# A nanobody against a FeoA family protein

The target is a FeoA family protein from Croceitalea.

Target sequence: MATVAELKKGQKGIIKEFSDAFLPIKLLELGCLPGNMVELVQVAPLKDPIYINVNGSHISIRRSVAAQIELDIIEDTPVL

Starting nanobody, numbered sequentially along the chain: EVQLQESGGGLVQAGGSLRLSCAASGSISRVLMNGWYRQAPGKQREVVAVILARGSPHYVDSVKGRFTISRDNAKNTVYLQMNSLKPEDTAVYYCNVRLKGGGVYDEWGKGTLVTVSS

All structures and outcomes here come from a structure prediction model, and real binding may differ.

## CDR2 and the CDR3 arginine

The first step combined H58->N in the binder's CDR2 with neighbouring Y59->G, and predicted binding was reduced. H58 had hydrogen-bonded to the backbone of target L23, while Y59 only grazed target I25. The variant could not be placed confidently on the target, so neither substitution could be singled out.

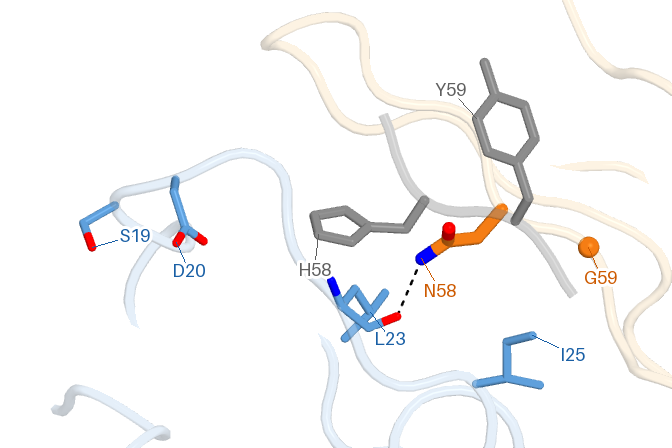
H58->N and Y59->G near target S19, D20, L23 and I25, with old side chains gray, new ones orange and target residues blue. Dashes in these pictures mark polar contacts in a single prediction; a bond that most other predictions lack is treated as absent in the text.

Pairing L52->Y in CDR2 with R98->L in CDR3 ranked far lower than the starting design. L52 had rested against target F18 and P34. R98 had lain along target L33 and hydrogen-bonded to N36 and the backbone of P34, bonds that a leucine side chain cannot make. No reliable complex emerged.

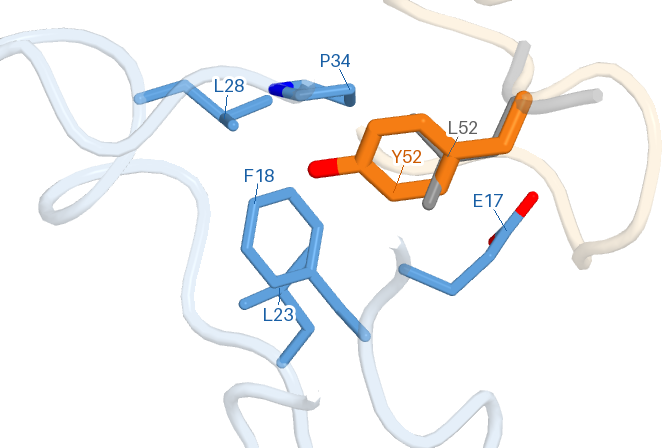
L52->Y, overlaid on the earlier pose, near target E17, F18, L23, L28 and P34.

L52->Y alone was also predicted to impair binding severely, again leaving the pose uncertain. The tyrosine was therefore enough to cause a large loss, perhaps because the space beside target F18 and P34 was too tight for its ring.

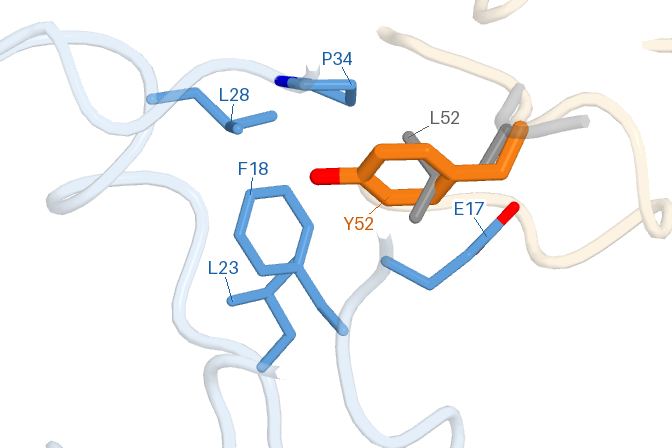
The single substitution L52->Y, overlaid on the earlier pose, near target E17, F18, L23, L28 and P34.

For R54->I in CDR2, the predicted effect was strongly negative. The arginine had formed salt bridges with target E17 and E70, packed against E17, and hydrogen-bonded to E17 through its own backbone and to the backbone of F18. The variant had no dependable pose. Isoleucine offers no charge to pair with two glutamates, which likely mattered.

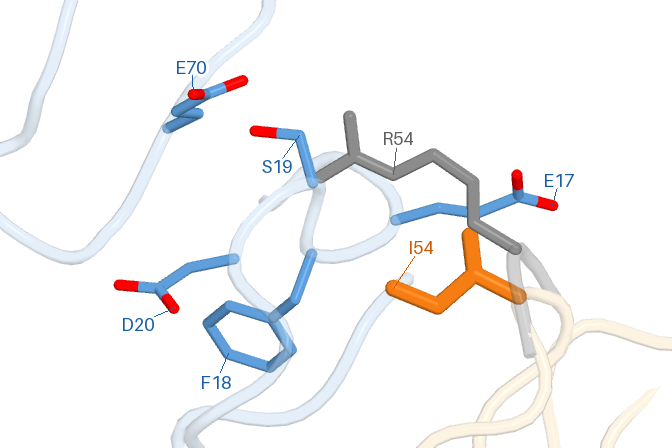
R54->I near target E17, F18, S19, D20 and E70.

H58->Y left predicted binding essentially unchanged. In place of the hydrogen bond to target L23, the tyrosine bonded to the backbone of D20 and leaned on F18, A21 and L28. The added contacts brought no advantage, and it was not kept.

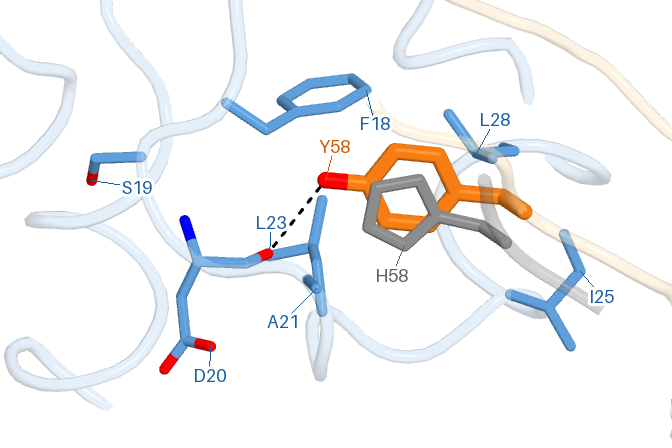
H58->Y near target F18, S19, D20, A21, L23, I25 and L28.

H58->M likewise ranked about level and was set aside. Methionine traded the hydrogen bond for nonpolar contact with target L23 and L28, suggesting that this position could be served by either kind of interaction.

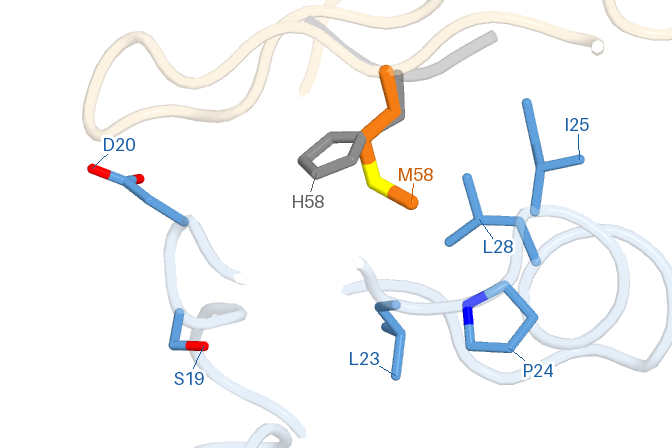
H58->M near target S19, D20, L23, P24, I25 and L28.

With L52->T, predicted binding improved, and this design became the running best. Where leucine had packed against target F18 and P34, the smaller threonine hydrogen-bonded to E17, a plausible source of the gain. Other contacts shifted too: framework V47 reached target L28, and V60 moved from target I25 to E29. Binder L32 and R98 lost their packing on target P34 and L33, respectively.

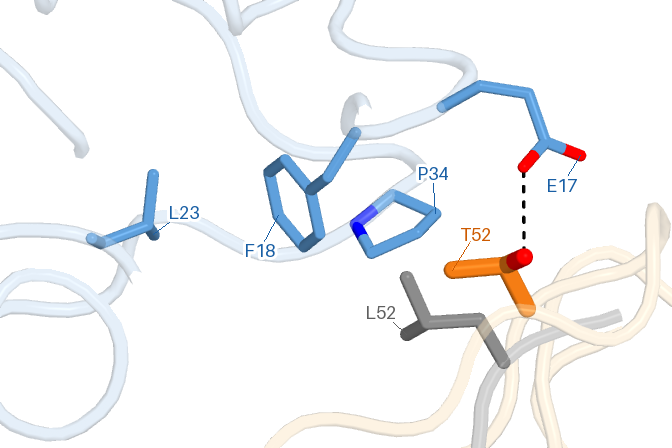
L52->T near target E17, F18, L23 and P34.

## CDR1 and the tip of CDR2

L32->E in CDR1 ranked far below the running best and gave no trustworthy pose. The leucine had only brushed target P34 and G35, so lost contact hardly explained the result. A negative charge may have been unwelcome there, or the loop may have depended on leucine for its shape.

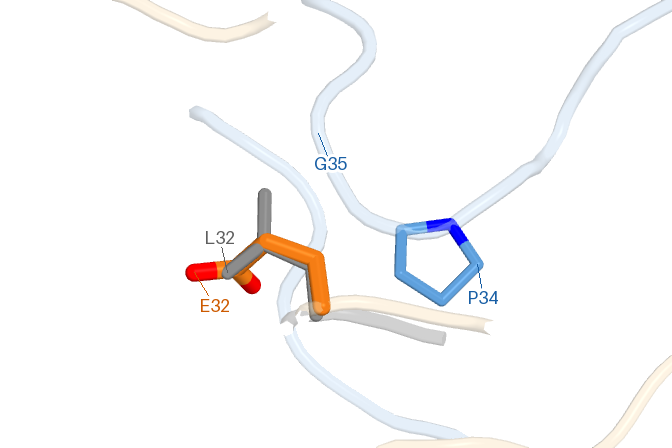
L32->E near target P34 and G35.

Predicted binding was reduced by R54->Q. Glutamine still lay against target E17, but the backbone hydrogen bond to it and the salt bridge to E70 were gone. Among other shifts, binder T52 gained packing on E17 and H58 lost it on target L28. A long polar side chain without charge apparently replaced arginine only in part.

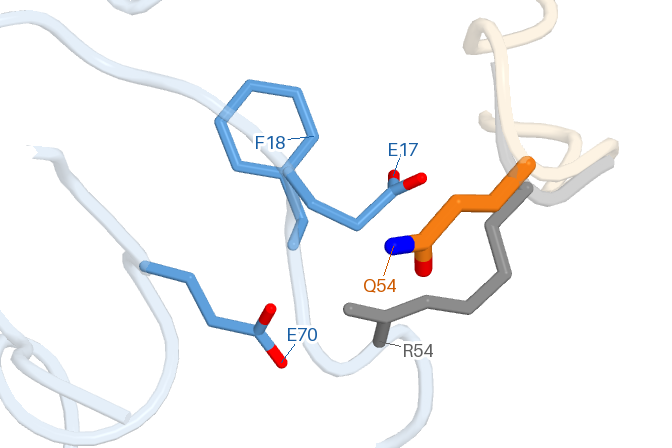
R54->Q near target E17, F18 and E70.

S56->R, also in CDR2, made no real difference to the ranking and was not carried forward. Serine had hydrogen-bonded to target D20. Arginine instead formed a salt bridge with E70, bonded to the backbone of F18 and packed against S19, while binder V47 and H58 lost contact with target L28. The gains and losses may have cancelled.

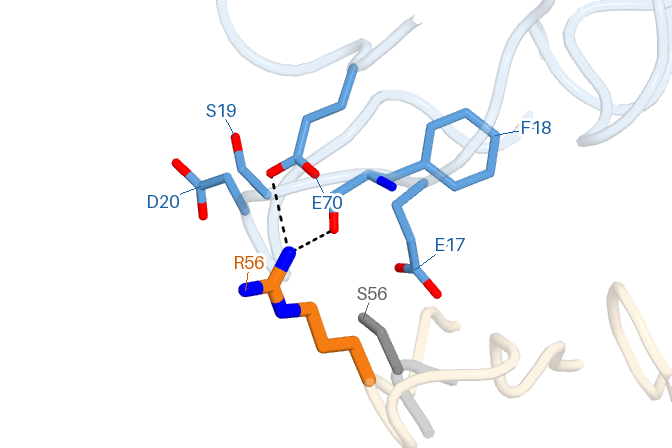
S56->R near target E17, F18, S19, D20 and E70.

## CDR3 and the base of CDR2

The predicted effect of V104->P in CDR3 was positive, and it joined T52 in the running best. Both valine and proline packed against target G35, so the local contact did not explain the gain. Proline restricts the backbone and may have steadied the loop. Elsewhere, binder L32 regained target P34 and V47 and V60 regained I25, while M33 lost target L33 and V47 and H58 lost L28.

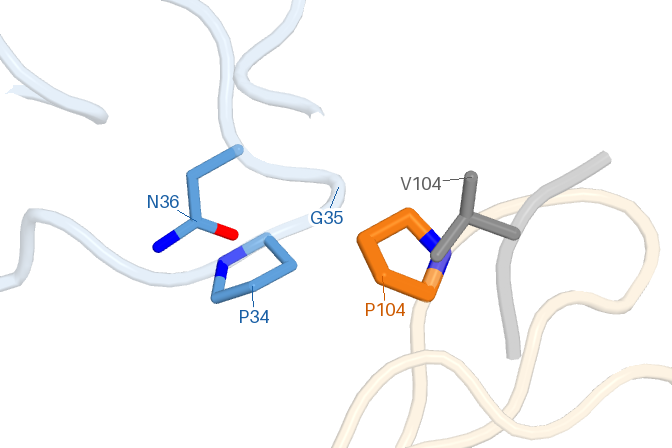
V104->P near target P34, G35 and N36.

The next step made P57->T and Y59->F together and ranked higher, so both entered the running best. Position 57 had no persistent target contact before or after, and position 59 still only grazed target I25. However, binder M33 now packed on target L28, the V47 backbone hydrogen-bonded to E29, and S56 bonded to the backbone of F18, although H58 lost its packing on L23. The effect was probably indirect, through the seating of CDR2, and could not be assigned to either substitution.

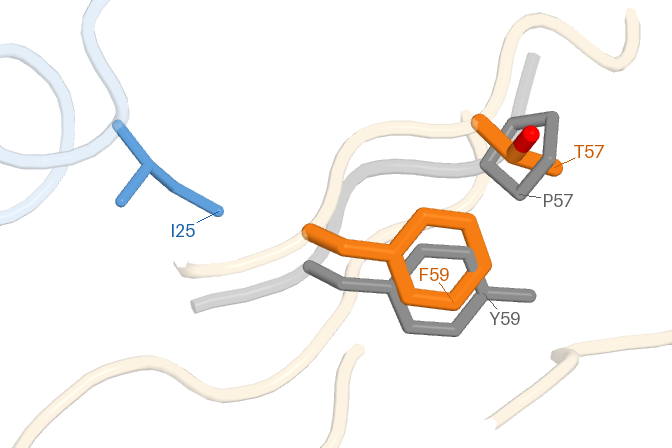
P57->T and Y59->F, shown with target I25.

## Positions facing target E17 and P34

T52->I was predicted to impair binding greatly. Threonine had hydrogen-bonded to target E17 and packed on F18, whereas isoleucine made only packing contacts, with E17, F18 and P34. The backbone hydrogen bonds from binder A53 to target E17 and from V47 to E29 also disappeared, and M33 moved from target L28 to L33. Since both side chains are beta-branched, threonine's hydroxyl and smaller size seemed to be what counted.

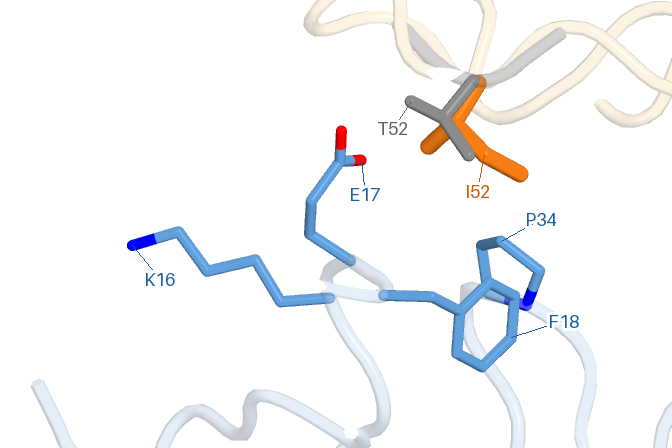
T52->I near target K16, E17, F18 and P34.

R54->H ranked lower than the running best. Histidine kept the packing and backbone hydrogen bond with target E17, but lost the salt bridges to E17 and E70 and the bond to the F18 backbone. Binder M33 also lost target L28. Being shorter and mostly neutral, histidine probably could not span the acidic pair.

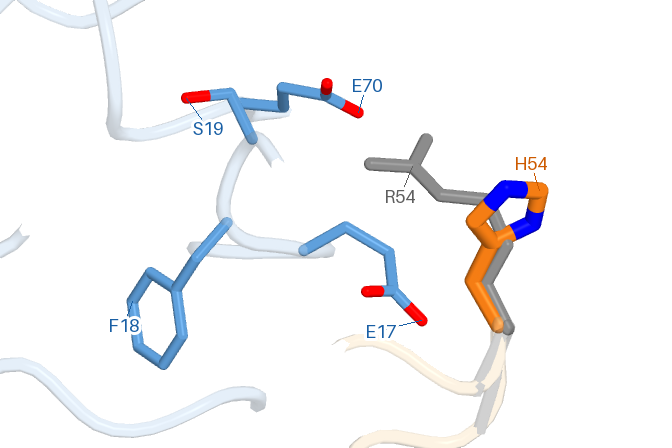
R54->H near target E17, F18, S19 and E70.

Together, R54->G and R98->N sharply reduced predicted binding. This removed both the arginine facing target E17 and E70 and the one facing L33, P34 and N36. No confident placement was found, and the loss could not be divided between them.

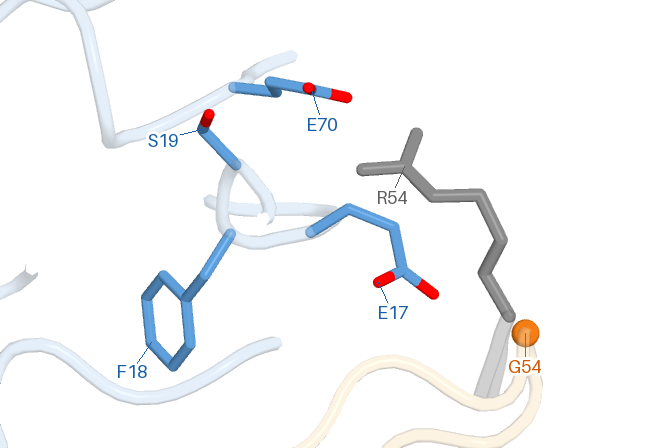
R54->G, overlaid on the earlier pose, near target E17, F18, S19 and E70.

R98->F on its own had a strongly negative predicted effect, with no settled pose. Phenylalanine might in principle pack on target L33, but its ring cannot reproduce the hydrogen bonds to N36 and the P34 backbone. This suggested that arginine's polar tip was important.

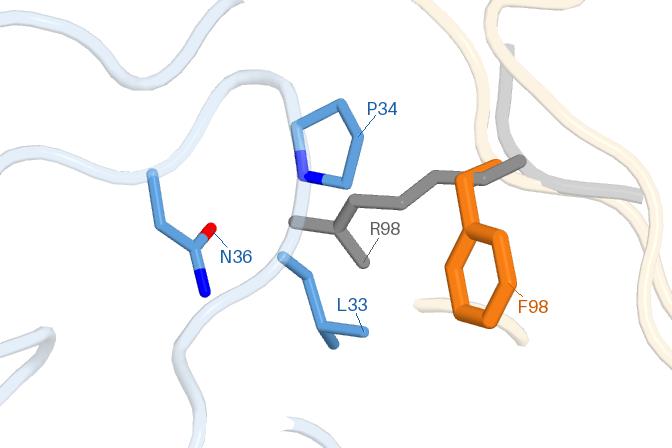
R98->F, overlaid on the earlier pose, near target L33, P34 and N36.

L32->T ranked far lower, and its complex was too uncertain to interpret. In this running best, the leucine had packed against target P34. Because neutral threonine fared as poorly as glutamate had, the loss of a sizeable hydrophobic side chain was a likelier common cause than charge.

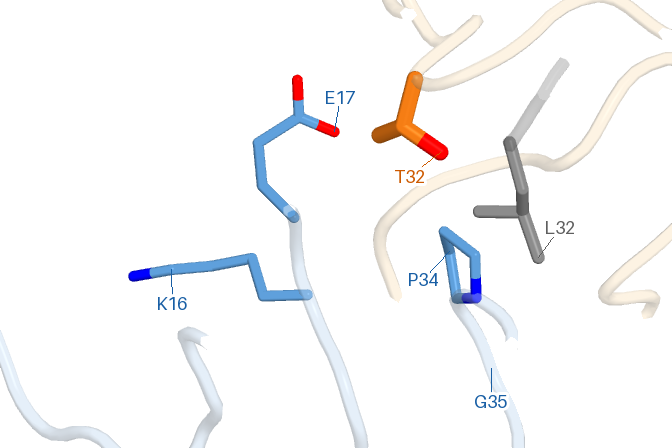
L32->T near target K16, E17, P34 and G35.

R54->E caused a large drop in predicted binding and yielded no credible pose. It put a negative charge where arginine had paired with target E17 and E70, presumably turning attraction into repulsion.

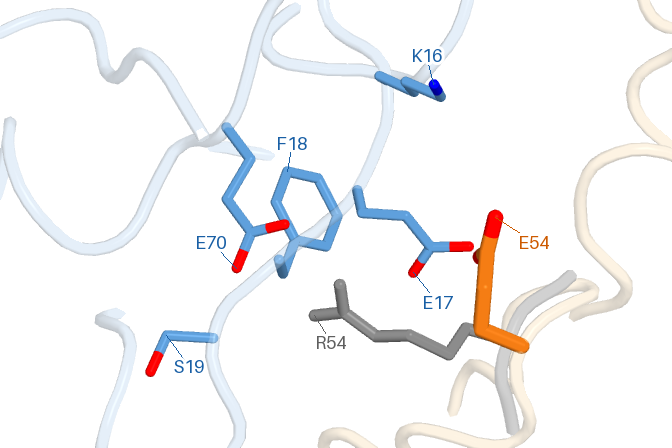
R54->E, overlaid on the earlier pose, near target K16, E17, F18, S19 and E70.

With T52->N, the design fell far below the running best and could not be positioned with confidence. Asparagine can form hydrogen bonds, so polarity alone was evidently insufficient. Threonine's compact shape probably allowed it both to bond to target E17 and to pack on F18.

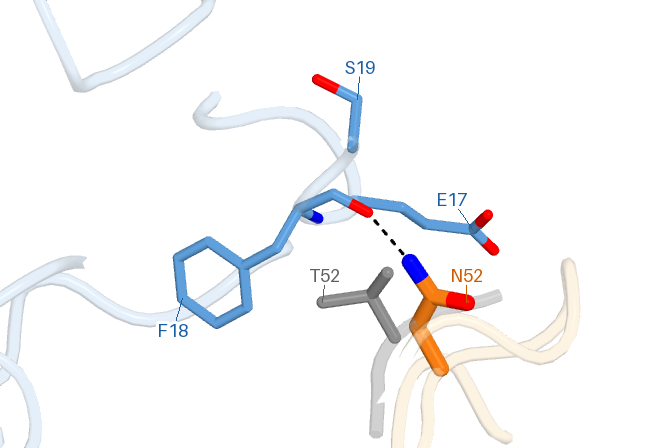
T52->N near target E17, F18 and S19.

## The whole interface

The best design overall carried L52->T, P57->T, Y59->F and V104->P. It ranked far higher than the start, although its predicted interface was only moderately confident.

Its sequence: EVQLQESGGGLVQAGGSLRLSCAASGSISRVLMNGWYRQAPGKQREVVAVITARGSTHFVDSVKGRFTISRDNAKNTVYLQMNSLKPEDTAVYYCNVRLKGGGPYDEWGKGTLVTVSS

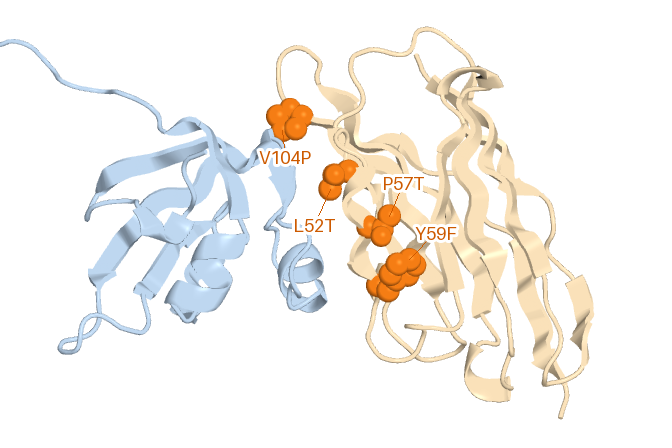
The final complex, with the target pale blue, the binder pale orange and side chains that differ from the start as orange spheres.

At target E17, F18 and E70, the predictions favored a polar network from CDR2. Binder position 54 needed the long, positive side chain of arginine, and position 52 did best with threonine, which combined a small hydroxyl with some packing. The backbone of A53 added a bond to E17, and S56 bonded to target D20 and the F18 backbone.

Around target L33 to N36, they favored hydrophobic leucine at binder position 32, hydrogen-bonding arginine at 98 and proline at 104. The target helix bearing I25, L28 and E29 was covered by nonpolar binder residues M33, V47, V50 and V60, none of which was varied. Binder E46 sat near the like charge of target E29, with untested consequences. T57 and F59 were favored as a pair, while position 58 tolerated tyrosine or methionine without gain.

The predictions argued against neutral or acidic residues at binder position 54, larger side chains than threonine at 52, polar ones at 32, and replacing the arginine at 98 with a nonpolar ring.